# Substitutions in a minibinder against a DNA-binding helix-turn-helix protein

Target sequence: MIRILLSTRLGEQRWTQADLARATGIRPNTIGELYHEFAERVSLEHLDLICEALGCELDEIIIRIPNSVPKIENTRAGNKVHK

Starting binder sequence: MSEEDIEEIRSLVKEYSEEGDGFEELIFFNENGEDWIDFTASVEFSERRFIKLLKELRKIIRRQ

This is the structural model for those sequences.
Amino acid sequence: MIRILLSTRLGEQRWTQADLARATGIRPNTIGELYHEFAERVSLEHLDLICEALGCELDEIIIRIPNSVPKIENTRAGNKVHK
Amino acid sequence: MSEEDIEEIRSLVKEYSEEGDGFEELIFFNENGEDWIDFTASVEFSERRFIKLLKELRKIIRRQ
């Protein structure tokens, strides 16, 4: 599962959603859906604009979260994971 | 985005998917050049390879 940490990155910058919308040109509604994590998808163009505006790297804003049943996707000590 | 760029992106996603990562189900492209990452996809993938793939795709997108 993929999660976008937009609320975290905005909080660190002390930016509002409106600040990001103005800096990126992305519609405020789209920013809000990403911020509250209601969005089911994001375009690569929007992701690029967001990273540029916030001065962050891709690995600082988009992360992989294991599915709720499996905890570990790779071979590690502990549970081995299948989806 | 040009058809050539779309094909380059599609090839790259396919190349990265060859080791069993489900990137072809995570990253969609339609014939209109619209692309997106699907947060709801239930596939296995390496986060490190995913970020690397996104960085490569970003280069293609930024050429526009």

The target is a DNA-binding helix-turn-helix protein, or possibly one domain of it, and the binder has 64 residues. Every structure and binding effect described here is computed, not measured.

The site on the target combines hydrophobic residues (Ile2, Ile4, Val42, Leu44, Ile62), an accessible stretch of backbone at Glu40 and Val42, and acidic helix residues (Asp48, Glu52, Asp59). The starting binder hydrogen-bonds to that backbone through its second strand and the following loop, while its second helix lies across the hydrophobic and acidic surfaces. Each mutant is made from the running best, initially the starting design, and compared with it.

## I37L, L57Y and I61L

With I37L, L57Y and I61L, the binder may well bind the target far less avidly, the prediction suggests. Binder Ile37, on the second strand, and Leu57 and Ile61, on the second helix, all touch target Leu44, and Ile37 also pairs its backbone with target Val42. The mutant has no reliable placement on the target. Reshaping three neighbors at once, one into a bulky tyrosine, may crowd this cluster, but no single substitution can be blamed.

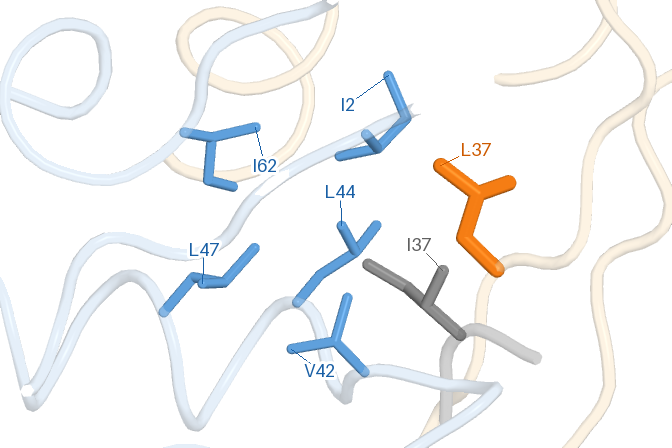
I37L near target Val42, Leu44 and Leu47, with the old side chain gray, the new one orange and target residues blue. The close-ups each come from a single predicted structure, whose polar contacts are dashed; the description keeps to bonds found in a majority of the models.

## E47F

With E47F, predicted binding weakens sharply. Binder Glu47, on the second helix, rests against target Arg64, and the mutant yields no trustworthy complex. A glutamate complements an arginine in charge and can accept hydrogen bonds, so phenylalanine probably removes a useful polar match.

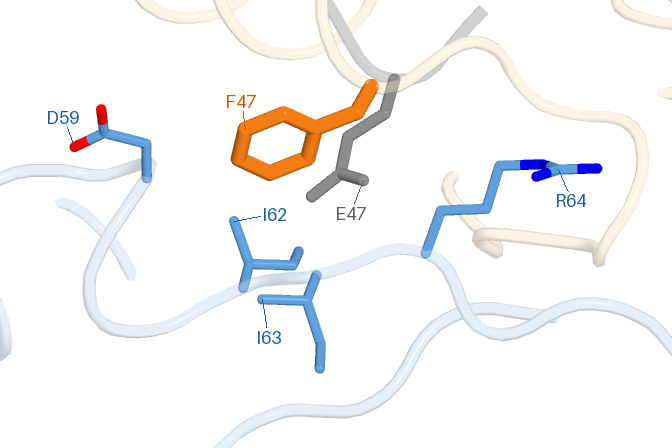
E47F overlaid on the earlier pose, near target Ile62, Ile63 and Arg64.

## I51M, L54Y and R62Y

The predicted change in binding for I51M, L54Y and R62Y is a large decrease. Along the binder's second helix, Ile51 touches target Asp59, Leu54 touches target Ile62, and Arg62 forms salt bridges with target Asp48 and Glu52. How the mutant would sit is uncertain. Tyrosine cannot replace the arginine's charge, and the other substitutions may disturb the helix's fit, but their effects are not separated.

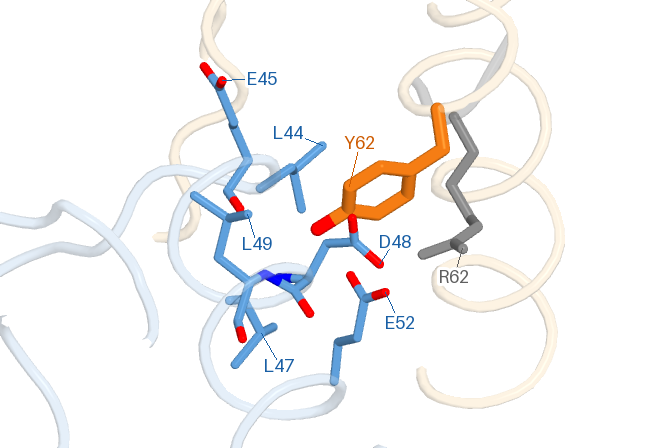
R62Y overlaid on the earlier pose, near target Leu44, Asp48 and Glu52.

## F39L, S42N and K55R

The mutant with F39L, S42N and K55R is predicted to bind far more strongly than the running best. In the binder's loop, Leu39 keeps the phenylalanine's contacts with target Ile2, Ile4 and Ala39 through Val42, including the backbone hydrogen bond to Glu40, and gives up only target Leu34. Binder Ser42 has no steady partner, whereas Asn42 hydrogen-bonds to target Asn67.

On the second helix, binder Lys55 only grazes target Leu58, but Arg55 forms a salt bridge with target Asp59. Binder Ile51 also gains contact with target Ile62, and binder Arg58 a salt bridge with target Glu52. Better pairing with the acidic surface plausibly helps, though the credit belongs to the set. All three substitutions are carried forward.

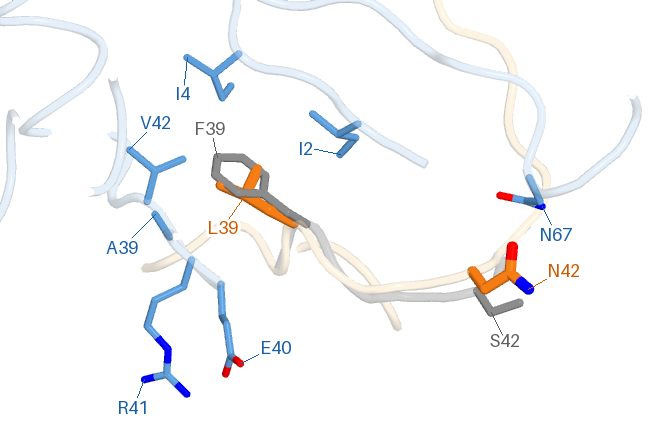
F39L and S42N with target Ile2, Ile4, Glu40, Val42 and Asn67.

## D35H

With D35H, the binder is expected to bind the target less avidly. Binder Asp35, on the second strand, touches target Leu44 and hydrogen-bonds to its backbone. His35 keeps the touch but loses the bond. Links from binder Glu44 to target Asn67 and from binder Arg58 to target Glu52 also disappear. Losing these polar contacts with nothing in their place may account for the decline.

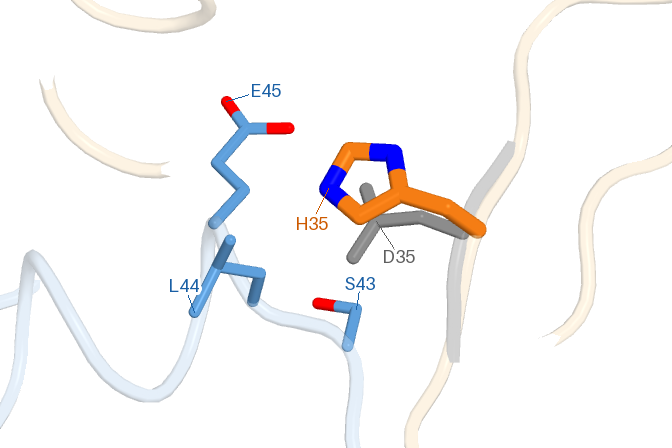
D35H beside target Ser43, Leu44 and Glu45.

## L39E and E47W

With L39E and E47W, computed binding falls steeply. Binder Leu39 nestles among target Ile2, Ile4 and Val42, while binder Glu47 lies against target Ile63 and Arg64 and hydrogen-bonds to the latter's backbone. No dependable arrangement emerges for the mutant. Either substitution could be responsible, since one puts a charge among hydrophobic side chains and the other removes a carboxylate from beside an arginine.

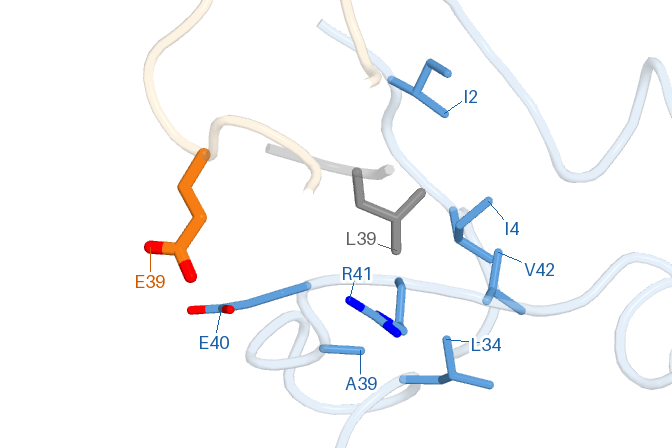
L39E overlaid on the earlier pose, among target Ile2, Ile4, Glu40 and Val42.

## I37L and R48K

For I37L with R48K, the modelled change in binding is an increase. Like the isoleucine, binder Leu37 touches target Val42 and pairs with its backbone, but it also reaches target Leu44 and Leu47. Binder position 48, on the second helix, has no lasting target contact as either arginine or lysine. The gain comes despite a lost hydrogen bond from binder Asn42 to target Asn67 and a lost salt bridge from binder Arg58 to target Glu52.

Leucine branches farther from the backbone than isoleucine and may fill this hydrophobic patch better, although I37L is not tested alone. Its presence here suggests that the first mutant suffers from its helix substitutions or its different background. Both I37L and R48K join the running best.

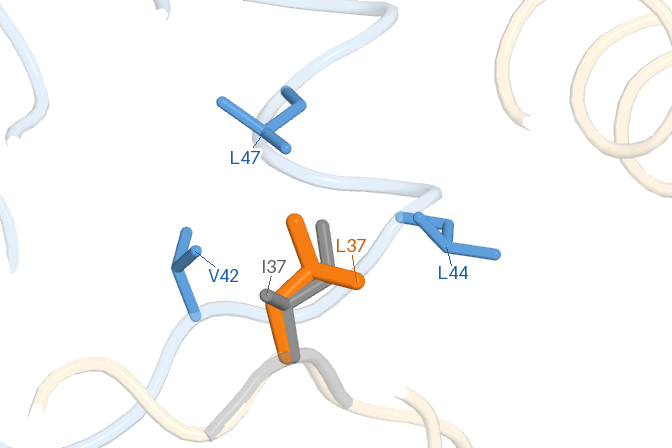
I37L with target Val42, Leu44 and Leu47, the old binder overlaid on the new pose.

## I6K, F28Y and N42E

Assessed against the target, the mutant with I6K, F28Y and N42E is predicted to bind far less strongly than the running best. Binder positions 6, in the first helix, and 28, in the first strand, make no steady target contact before or after. Binder Asn42 rests on target Asn67, which Glu42 hardly reaches.

The binder shifts. Its Asp35 switches to a backbone-to-backbone bond with target Leu44 and its Trp36 gains target Val42 and Ser43, but its Leu37 leaves target Leu44 and its Leu39 leaves target Ile2. The lost hydrophobic packing may explain the drop, though the cause of the shift is unresolved.

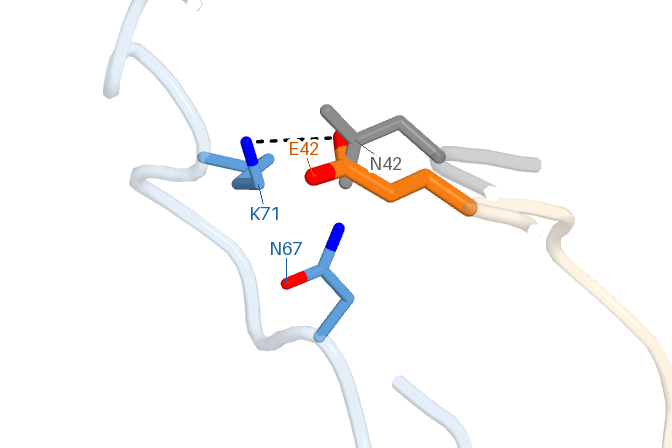
N42E with target Asn67 and Lys71, the old binder overlaid on the new pose.

## E25K and F29Q

With E25K and F29Q, the binder may well bind far less avidly, as modelled. Neither binder position, 25 in a loop or 29 in the first strand, holds a steady target contact in either design. Yet the binder moves: its Leu26 leaves target Ile2, and target Leu44 loses the hydrogen bond from binder Asp35 and the contact with binder Leu37. Instead, binder Met1 and Ile27 meet target Leu44, and binder Phe28 meets target Arg41. The effect looks indirect, perhaps because Phe29 supports the binder's own fold.

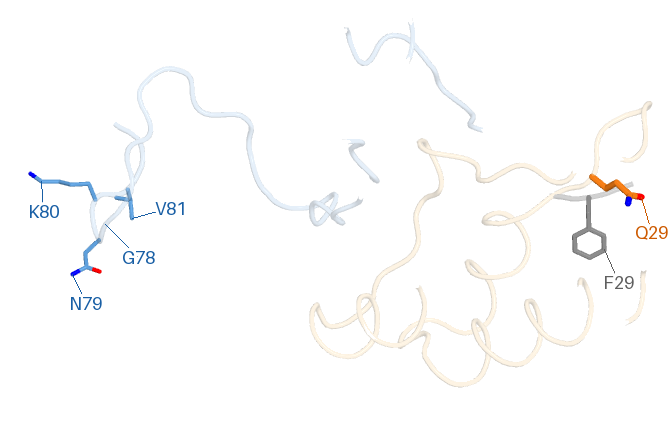
F29Q with target Gly78, Asn79, Lys80 and Val81.

## R10A, L37R and F50Y

With R10A, L37R and F50Y, predicted binding weakens greatly. Binder Arg10, in the first helix, has no regular target partner, but binder Leu37 contacts target Val42, Leu44 and Leu47, and binder Phe50 contacts target Ile2. The mutant cannot be placed with confidence. Adding a charge and a hydroxyl at hydrophobic contacts is a likely cost, though the share of each substitution is unknown.

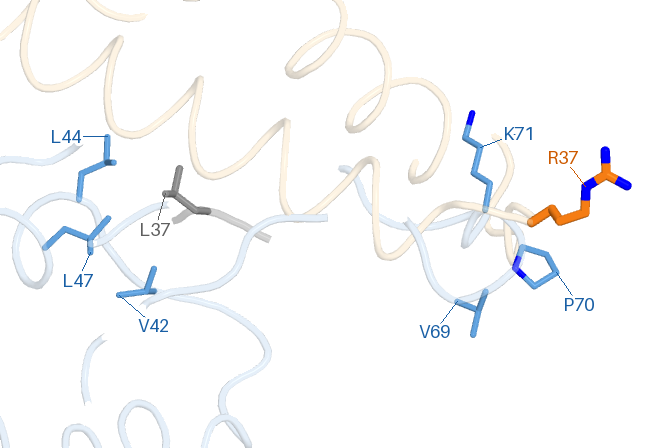
L37R overlaid on the earlier pose, near target Val42, Leu44 and Leu47.

## L37E

The computed effect of L37E on binding is a large decrease. This substitution alone replaces the binder leucine facing target Val42, Leu44 and Leu47, and it leaves no convincing bound structure. A carboxylate would have to shed water there without a compensating charge, which suggests that the position needs a nonpolar side chain.

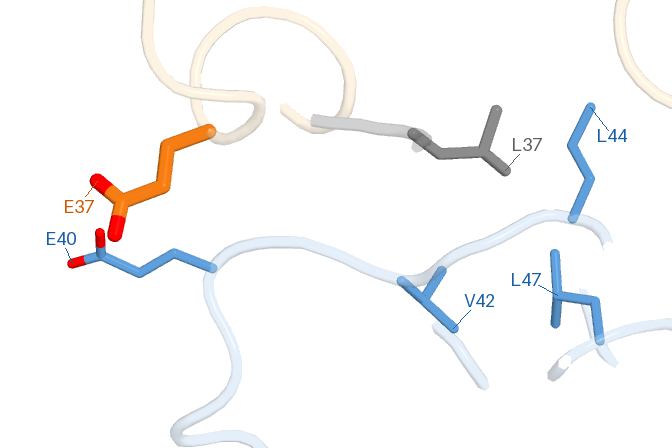
L37E overlaid on the earlier pose, near target Glu40, Val42, Leu44 and Leu47.

## E7Y, N42V and R58K

The mutant with E7Y, N42V and R58K is expected to bind much less strongly than the running best. Binder Glu7, in the first helix, has no steady target contact, binder Asn42 touches target Asn67, and binder Arg58 forms a salt bridge with target Asp48. The mutant's position is too uncertain to assign contacts. Valine removes a polar amide, and lysine keeps the charge but lacks arginine's broad hydrogen-bonding group. Either might matter, and neither is isolated.

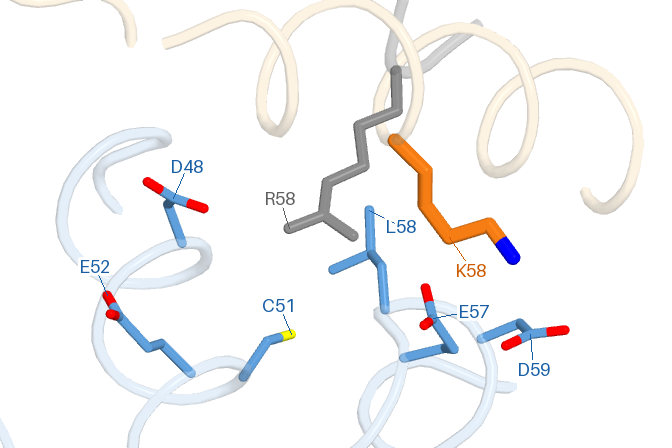
R58K near target Asp48, Cys51, Glu52 and Asp59.

## F28T and E31Y

With F28T and E31Y, the binder is predicted to hold the target far less avidly. Neither binder Phe28, in the first strand, nor Glu31, in the loop after it, steadily touches the target, and the mutant has no well-defined bound position. The contacts do not explain this result, although removing an aromatic side chain could unsettle the binder's sheet.

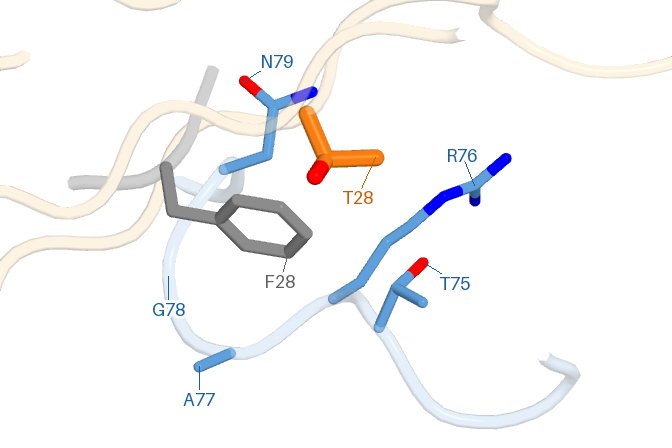
F28T overlaid on the earlier pose, with target Thr75 through Asn79.

## F50V

With F50V, modelled binding weakens severely. Binder Phe50 extends from the second helix to target Ile2, and with valine no credible complex is found. Valine is still hydrophobic, but it is much shorter and less favorable in a helix, so it probably leaves a gap or weakens the local structure.

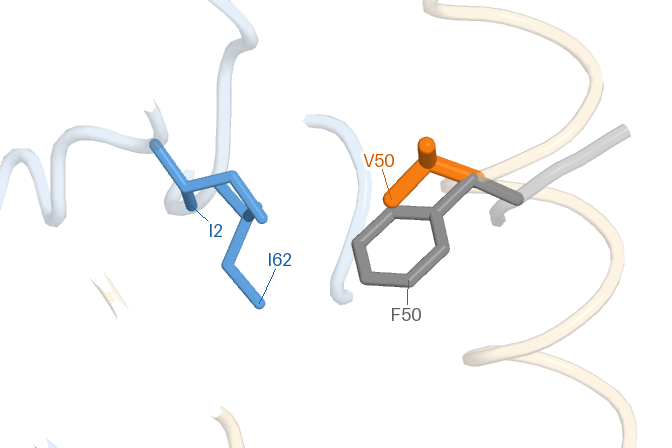
F50V with target Ile2 and Ile62.

## E24Q, D35H and F45Q

For E24Q, D35H and F45Q together, the prediction is a large decrease in binding. Binder loop position 24 has no steady target contact either way. Binder Phe45, also in a loop, lies against target Met1, Ile2 and Arg64 and bonds to Arg64 through its backbone, whereas Gln45 merely brushes that arginine. Binder His35 still touches target Leu44, with a backbone-to-backbone bond replacing the aspartate's hydrogen bond.

As the binder shifts, its Trp36 gains target Val42 and Ser43, its Leu37 trades target Leu44 for Ile62, and its Leu26 and Leu39 both lose target Ile2. Uncovering Ile2 is a plausible cost, but D35H is also unfavorable alone in an earlier background.

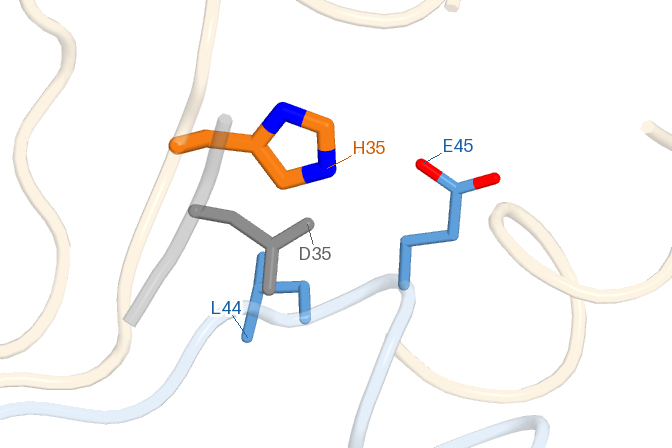
D35H with target Leu44 and Glu45, the old binder overlaid on the new pose.

## D35L

In computed binding to the target, the D35L mutant is stronger than the running best. Binder Asp35 touches target Leu44 and hydrogen-bonds to its backbone, while Leu35 instead pairs with it backbone to backbone. Binder Trp36 gains target Val42 and Ser43, and binder Phe28 gains target Arg41. In exchange, binder Leu37 and Leu57 lose target Leu44, and binder Ile61 loses target Glu45.

The benefit seems to come from longer strand pairing, since the leucine side chain shows no packing of its own against the target. The same pairing appears in two mutants with much weaker predicted binding, but those lose contacts with target Ile2 that this one keeps. D35L is carried forward.

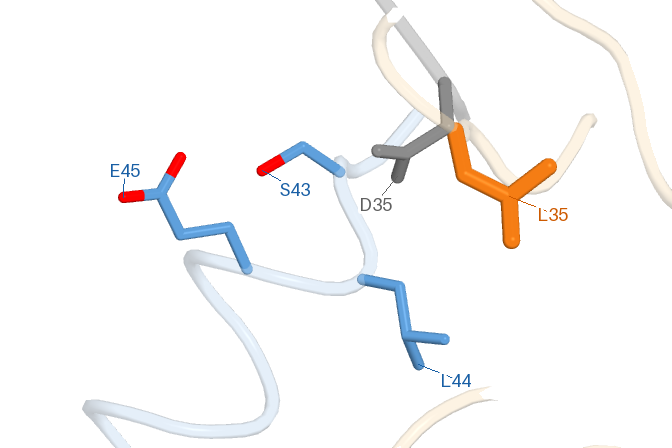
D35L beside target Ser43, Leu44 and Glu45.

## L37H

With L37H, the prediction is that the binder may well bind far less avidly. Binder His37 keeps the backbone bond and contact with target Val42 but touches target Leu44 in place of Leu47. Binder Leu35 gains packing against target Leu44 and binder Ile61 regains target Glu45, while binder Phe45 loses target Met1. These modest changes hardly explain so large a drop. A polar ring probably suits this hydrophobic patch poorly, consistent with the glutamate and arginine mutants.

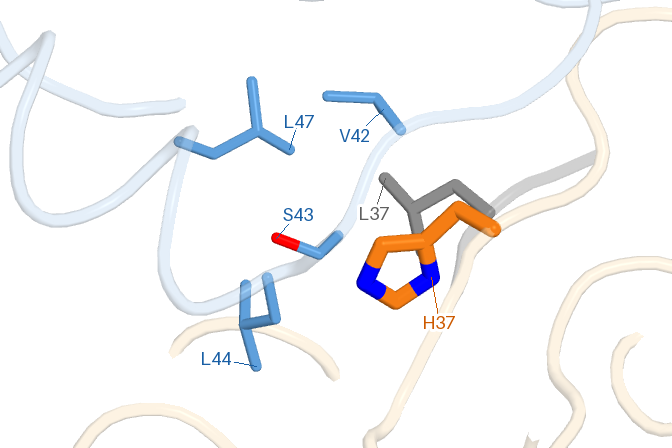
L37H with target Val42, Ser43, Leu44 and Leu47.

## What the target wants from a binder

The best design overall is the D35L mutant, which also carries I37L, F39L, S42N, R48K and K55R. It is predicted to bind far more strongly than the starting design, and its interface is modelled with confidence.

Final binder sequence: MSEEDIEEIRSLVKEYSEEGDGFEELIFFNENGELWLDLTANVEFSEKRFIKLLRELRKIIRRQ

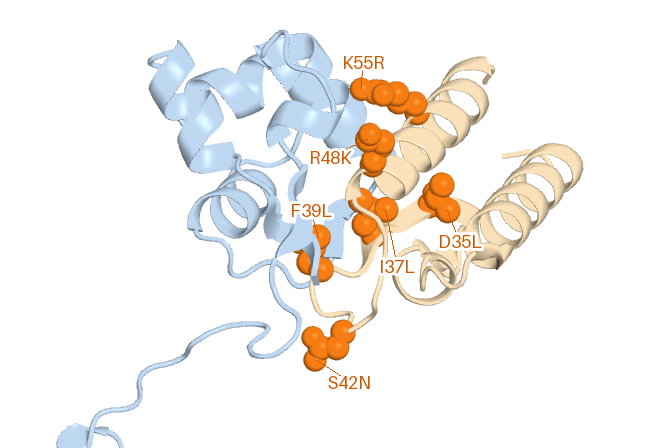
The final complex, with the target pale blue, the binder pale orange and side chains that differ from the start as orange spheres.

The predictions favor a binder whose backbone at positions 35, 37 and 39 pairs with target Leu44, Val42 and Glu40, respectively. Leucine serves at all three, though only at 35 is its advantage over the starting residue isolated. They also favor keeping target Ile2 covered by hydrophobic side chains, here binder Leu26, Leu39, Phe45 and Phe50. Around that core, the favored design places binder Glu47 by target Arg64, binder Asn42 by target Asn67, and binder arginines at 55, 58 and 62 opposite target Asp59, Asp48 and Glu52.

Single substitutions argue against glutamate or histidine at binder position 37, histidine at 35, phenylalanine at 47 and valine at 50. Combined substitutions suggest, less firmly, avoiding a charge at 39, a polar residue at 45, tyrosines along the contact face of the second helix, and replacement of binder Phe28 or Phe29.